Interviewer: The target is a bacterial CRM domain-containing protein, or possibly one domain of it. The site spans helices, neighbouring strands and loops, and the binder is an antibody Fv.

Target sequence: MATEKKVHKYSEVLTSEQKAKLKGLAHHLKPVVQVGSQGFSETVGKEIALALEKHELIKIQLPGNSDADAKKSQEKELNDILPVHSHLVGRIGRSVILYFEKEPGDAKITLKSL

Starting design: VH: QVQLQHSGGGLEQPGGSLRISCAASGFSFDPFEFSWVRQAPGKGLQWVSTIEQFKEKAHYADSVRGRFTVSRDTSKNMVYLQMNSLRVEDTALYYCVKEGKRLDFWGQGTLVTVSS VL: DIQMTQSPATLSVSPGETVTLSCRASQSIESSLAWYRHKAGQAPMILVSGASVLASGAPARFSGSGYGTEFTLTITSLQSEDFAVYYCLQYYDFPYTFGQGTKVEVK

In silico complex, binder last:
């Protein structure tokens, strides 16, 4: 019997449970992209997109900031540059965890396997 | 800030060809998902085509399949729509749409007029 | 193809009112539904994606709801810039399809 390939529907938002499991998987990751004082340049955005496609779950380092309004602005700017089916999983200090959802046939990390 | 700049519109005869384009700047990914959406005079929005992120896989509305080709040049941050075998009903304002996590940033549109 | 049907076709209202627009899909699209506002002379603006997720930059007075085949967009305290045409879009399956639009006009 040939394996039937299921049409994959991508998540619009992650559940709290999914975020918690992804944070656990990301705990030991090192940041793969350092975002400098210049913010999200085209070069930085490309690095983030390629890392997401390659690794699916990554950690990036943002410039230090304790101001809640500046954090919101950073997250909005980040969301503007992410590929479709990408998710901001969480923030730990200056580190931000990102997840890119691929089709199951291409994915190393699937949300159902969490 | 993402910007999408259109070019290449104009007037063509039925059966003719035209290429329209959209330049992405500001905060562009080479491997973005892009769509073309059009609006004919007095009509609503119509999806035309999508080129998927990270791939050259493309999708088309039935009304344009086989006549239109969507493509991109990642080295130039350009998206193209090659329109062949044009028909009067292809007359519309054509928008390119960068589809990121939030599904769209829209260009200003370029007018394509097909008439004899 | 998935057909998207919007209602009403036209809505005449005064500034400050709360309005609800409807969009129906011919088959389940789960939550793969976006709402757009299209003002004459401007590019469309996304308001909501995923049926209920307010888009970045969209005013807080907009909210979306629905799952499956029935969807609504609610505009509280309608502002002058909200007199426009509104479209729903399903992106569940190709070909993507828009509804025919709801025109919101001043009474």

How do the two meet?

Designer: All the structures and outcomes here are model predictions, untested by experiment. Numbering is sequential along each chain and follows no antibody scheme.

In CDR-H1, heavy F29 rests on target G45, I81, L82 and P83, and heavy D30 forms a salt bridge with target K46. In CDR-H2, heavy Q53 hydrogen-bonds to the backbone of target V84, while heavy F54 lies against target A49, E53, P83 and F100. Heavy K101 pairs backbones with target L82. Light Y91 hydrogen-bonds to target E12, and light Y92 leans on target K9.

Interviewer: Each step is compared with the parent, the best design so far. After heavy G100Q, in CDR-H3, does binding go down?

Designer: Yes, it is predicted to go down, so the parent stays. The glycine only grazes target L82 and V84, and with glutamine the binder has no reliable pose. There may be too little room for a long side chain beside this target loop.

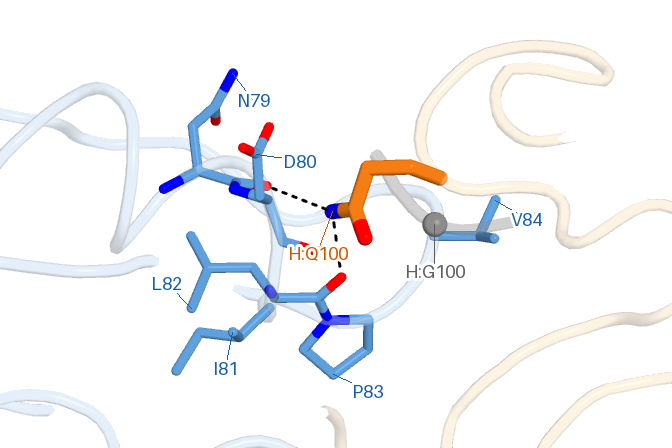
Heavy G100Q, with the old side chain in gray, the new one in orange, and target N79, D80, I81, L82, P83 and V84 in blue. Only one of the repeated predictions is pictured each time, with dashes for its possible hydrogen bonds; some don't hold up in repeat predictions, and the text doesn't count them.

Interviewer: Does heavy F29I, in CDR-H1, improve binding, or is it a liability?

Designer: It improves predicted binding and becomes the parent. The isoleucine gives up the ring's contacts with target G45, I81, L82 and P83 and makes no lasting ones itself. Elsewhere, heavy S28 now meets target K46, and heavy K57 gains a salt bridge with target E103. Removing the bulky ring may let the other residues settle better.

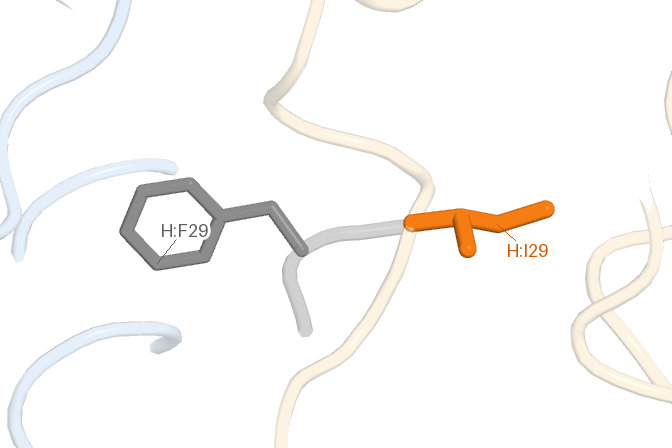
Heavy F29I, with the old binder laid onto the new pose and no target residue close enough to draw.

Interviewer: Does heavy K101P, in CDR-H3, improve binding to the target?

Designer: No, it makes modelled binding far worse. The lysine lies against target N79, L82 and S86, with hydrogen bonds to the backbones of the latter two. The proline variant cannot be placed with confidence. Proline lacks both the long side chain and the backbone NH, and it restricts the loop's shape, so it probably undoes that arrangement.

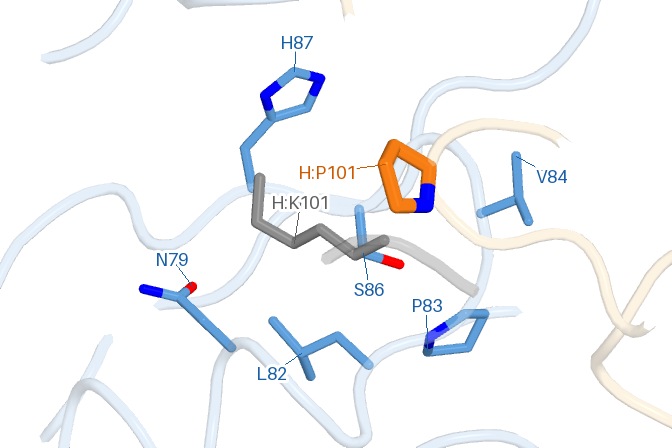
Heavy K101P beside target N79, L82, P83, V84, S86 and H87.

Interviewer: How would heavy F54V, in CDR-H2, change engagement with the target?

Designer: It is expected to weaken engagement greatly. In the parent, the ring covers target A49, E53 and F100; with valine, no dependable pose emerges. Valine is also hydrophobic, but it is probably too short to span this patch between helix and strand.

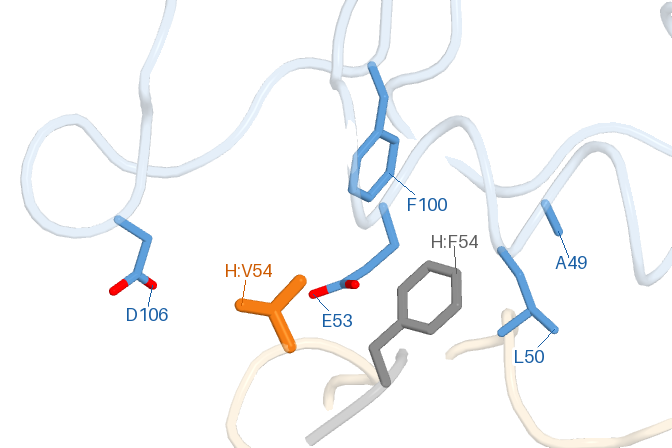
Heavy F54V laid onto the earlier design's pose, with target A49, L50, E53, F100 and D106.

Interviewer: With light S56D, in CDR-L2, does binding drop?

Designer: Yes, predicted binding drops, and serine stays. Serine hydrogen-bonds to target K76 and D80. Aspartate still touches target K76, but loses those bonds and brings a negative charge close to target D80. That likely outweighs a new contact between heavy L103 and target D80.

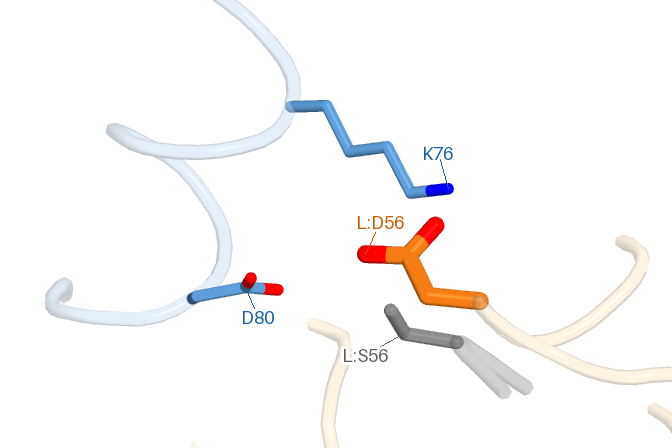
Light S56D with target K76 and D80.

Interviewer: Is heavy R102Q, in CDR-H3, an improvement or a liability?

Designer: It is a computed improvement, and the replacement is carried forward. Both side chains rest on target N79, but glutamine adds a hydrogen bond to target D80. Arginine might seem the natural partner for an aspartate, yet it makes no salt bridge here. The shorter amide apparently fits the spacing better.

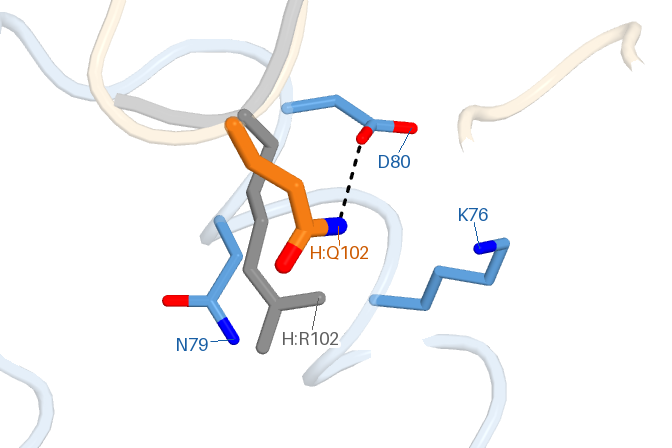
Heavy R102Q with target K76, N79 and D80.

Interviewer: Does heavy E99L, at the start of CDR-H3, improve binding?

Designer: No, predicted binding is worse. Glutamate and leucine each just brush target V84, so the contacts don't explain the loss.

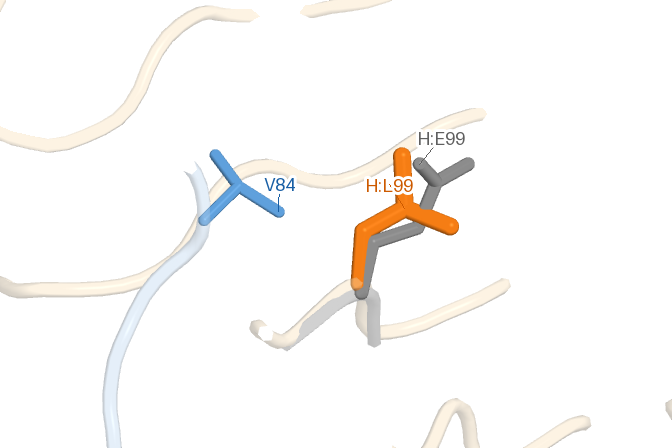
Heavy E99L near target V84.

Interviewer: What does light Y96P, in CDR-L3, do to engagement?

Designer: It strengthens modelled engagement and gives the new parent. Neither residue keeps a contact with the target, so there is no direct explanation. Proline may favor a useful loop shape, but that is a guess.

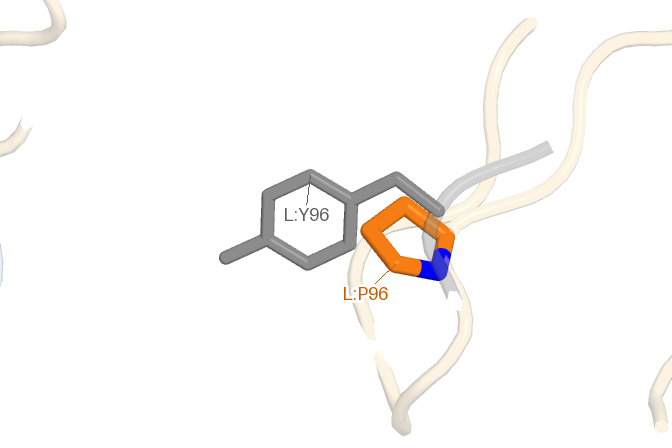
Light Y96P, with no target residue near enough to draw.

Interviewer: After heavy Q102I, does binding fall?

Designer: Yes, it is predicted to fall sharply. Isoleucine still touches target N79, but its side chain cannot hydrogen-bond to target D80. Heavy L103 also leaves target D80, and two backbone hydrogen bonds go: heavy S28 to target E42, and light L54 to target K76. A branched, nonpolar residue at this polar spot seems to unsettle the wider interface.

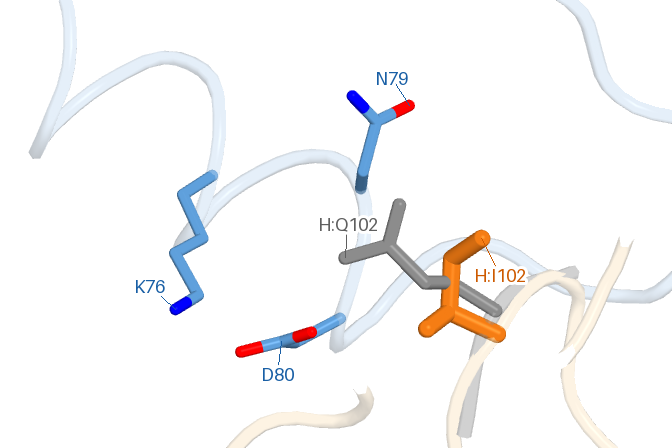
Heavy Q102I with target K76, N79 and D80.

Interviewer: Does heavy Q102R, which restores arginine now that light P96 is present, help or hurt?

Designer: It hurts predicted binding, so glutamine stays. The contact with target N79 survives while the hydrogen bond to target D80 disappears. This supports the idea that the bond is glutamine's advantage.

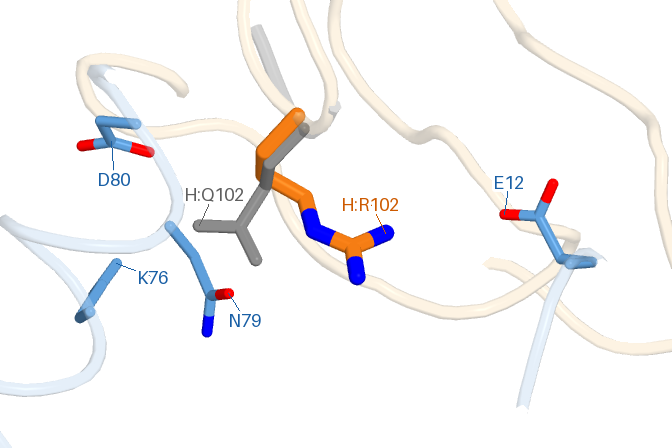
Heavy Q102R with target E12, K76, N79 and D80.

Interviewer: Does light D93E, in CDR-L3, improve binding?

Designer: No, it is roughly neutral in the prediction, and the parent keeps aspartate. Both acids form a salt bridge with target K9, though glutamate loses the additional packing against it. Charge appears to matter more than length here.

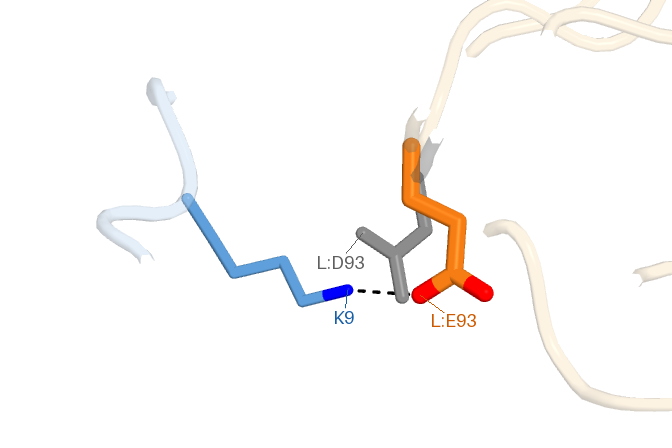
Light D93E beside target K9.

Interviewer: How would heavy G100S change engagement?

Designer: It leaves computed engagement about the same and is not kept. Where glycine skims target L82, P83 and V84, serine hydrogen-bonds to the backbone of target D80. Heavy Q102 trades its bond to target D80 for a backbone bond with target N79, and heavy Q53 takes over from heavy F32 on target P83. The gains and losses seem to cancel, and a small side chain apparently fits where glutamine does not.

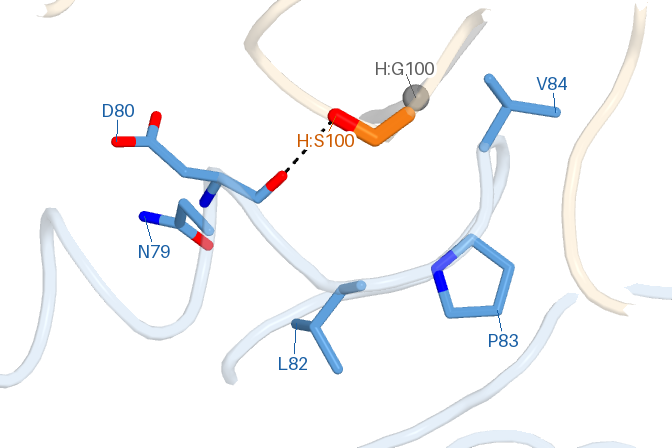
Heavy G100S with target N79, D80, L82, P83 and V84.

Interviewer: Does binding go down with heavy F54N?

Designer: Yes, modelled binding goes down a long way. The ring sits against target A49 and E53 in this parent, and the asparagine variant finds no convincing pose. A small polar amide presumably cannot replace that broad nonpolar surface.

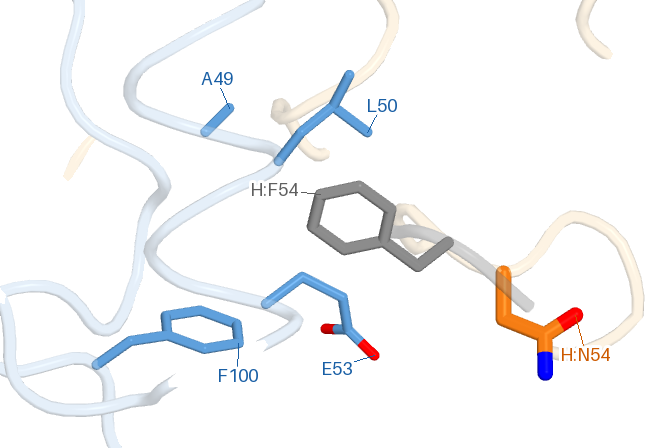
Heavy F54N with target A49, L50, E53 and F100.

Interviewer: Is heavy G26R, in CDR-H1, a benefit or a liability?

Designer: Neither; it is predicted to be neutral, and glycine stays. Either residue hardly reaches target E42. Heavy D30 gains a salt bridge with target K46 while light D93 loses its bridge with target K9, which may be an even trade.

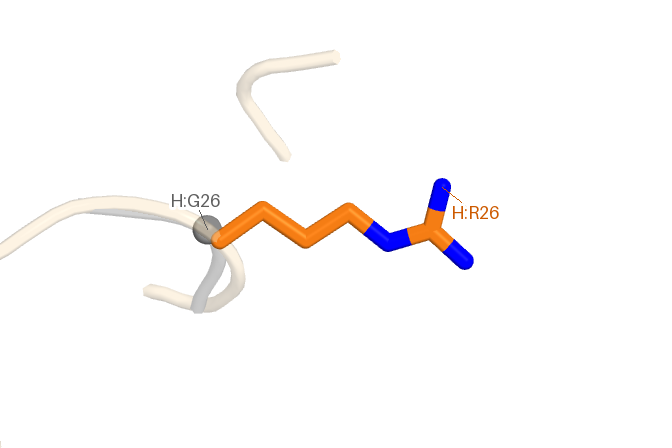
Heavy G26R, with no target residue close enough to show.

Interviewer: Does light S32D, in CDR-L1, improve binding?

Designer: No, expected binding is far worse. Serine makes only glancing contact with target E12, and with aspartate the pose becomes uncertain. Repulsion between the two acids is a plausible cause.

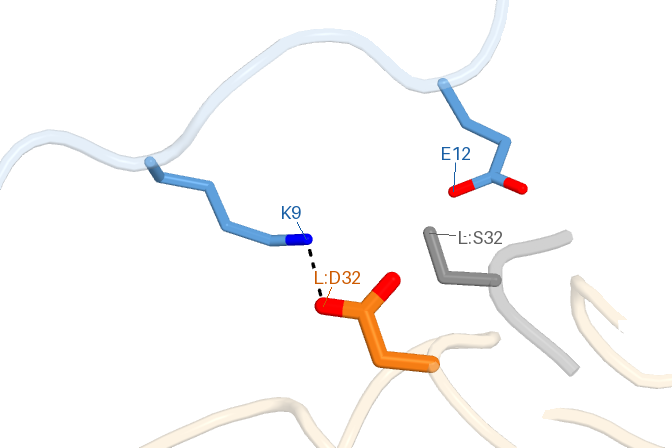
Light S32D with target K9 and E12.

Interviewer: How does heavy P31V, in CDR-H1, affect engagement?

Designer: It strengthens predicted engagement and becomes the parent. Proline touches target A49, whereas valine reaches both target A49 and L50. Covering more of this hydrophobic helix surface seems to outweigh losing the backbone hydrogen bond from heavy S28 to target E42.

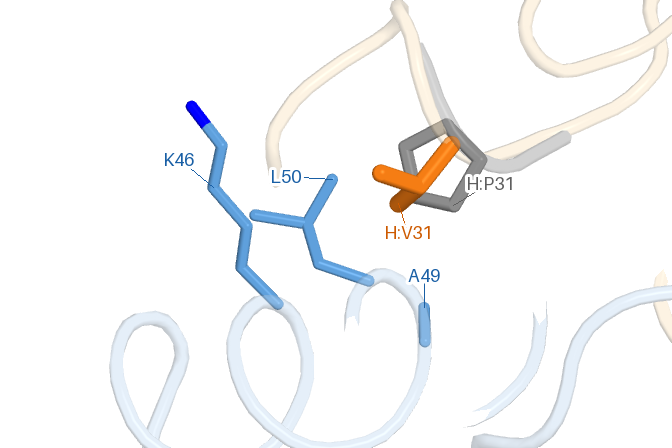
Heavy P31V with target K46, A49 and L50.

Interviewer: After heavy F54H, does binding decline?

Designer: Yes, computed binding declines steeply. Histidine leaves target A49, E53 and F100 and touches target K102 instead. Heavy K55 picks up a contact with target D106, but heavy Q102 loses its bond to target D80. A ring alone is apparently not enough, perhaps because this one is smaller and more polar.

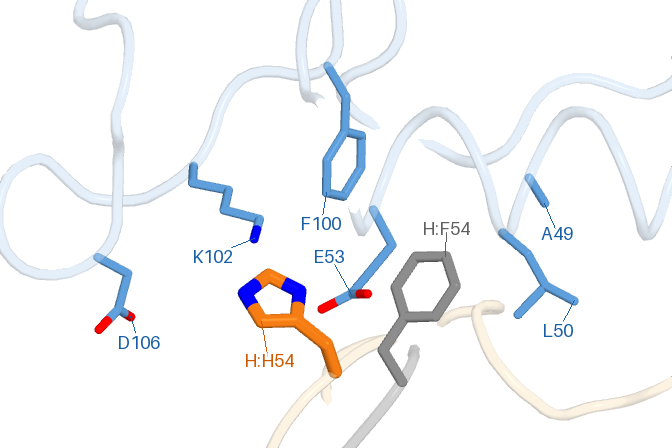
Heavy F54H with target A49, L50, E53, F100, K102 and D106.

Interviewer: Does heavy E99G improve binding, or is it a liability?

Designer: It is a large liability in the prediction. Glycine, like glutamate, scarcely meets target V84, but other contacts vanish: heavy E33 with target V84, the salt bridge from heavy K57 to target E103, and the hydrogen bond from heavy Q102 to target D80. Since leucine also does worse, glutamate may help organize the binder's loops.

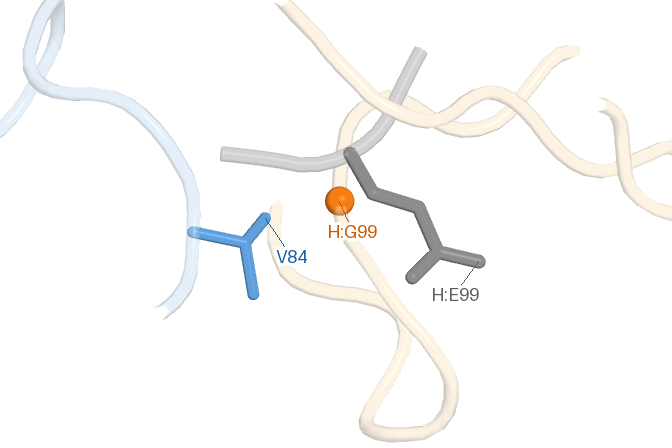
Heavy E99G near target V84.

Interviewer: Which design is best overall?

Designer: The one carrying heavy F29I, P31V and R102Q with light Y96P. It is predicted to bind far better than the start, and its interface is modelled with confidence.

Final design: VH: QVQLQHSGGGLEQPGGSLRISCAASGFSIDVFEFSWVRQAPGKGLQWVSTIEQFKEKAHYADSVRGRFTVSRDTSKNMVYLQMNSLRVEDTALYYCVKEGKQLDFWGQGTLVTVSS VL: DIQMTQSPATLSVSPGETVTLSCRASQSIESSLAWYRHKAGQAPMILVSGASVLASGAPARFSGSGYGTEFTLTITSLQSEDFAVYYCLQYYDFPPTFGQGTKVEVK

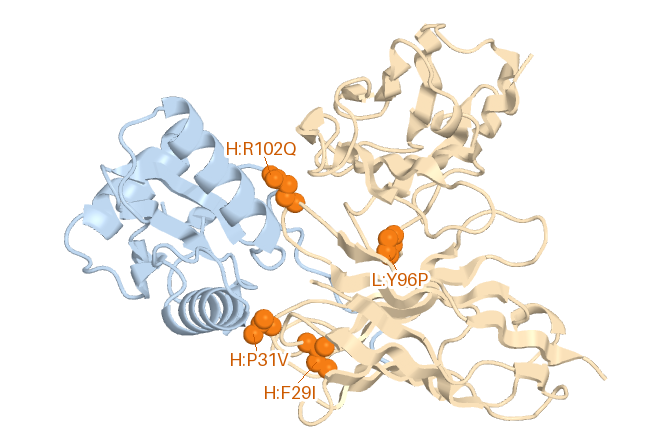
The whole final complex, with the target in pale blue, the binder in pale orange, and side chains that differ from the start as orange spheres.

Interviewer: So what does this target want from a binder?

Designer: The predictions favor hydrophobic cover around target A49, L50 and F100, supplied by valine at heavy 31 and phenylalanine at heavy 54. Along target N79 to S86, they favor well-placed hydrogen bonds: lysine at heavy 101 to the target's backbone, and glutamine at heavy 102 and serine at light 56 to target D80. Salt bridges surround these, from heavy D30, K55 and K57 to target K46, D106 and E103 respectively, and from either acid at light 93 to target K9.

Positions with little direct contact matter too. The predictions prefer isoleucine to phenylalanine at heavy 29, glutamate at heavy 99, a small residue at heavy 100 and proline at light 96. They argue against acids at light 32 and 56, near target E12 and D80, against proline at heavy 101, against isoleucine or arginine at heavy 102, and against smaller or more polar replacements for heavy F54.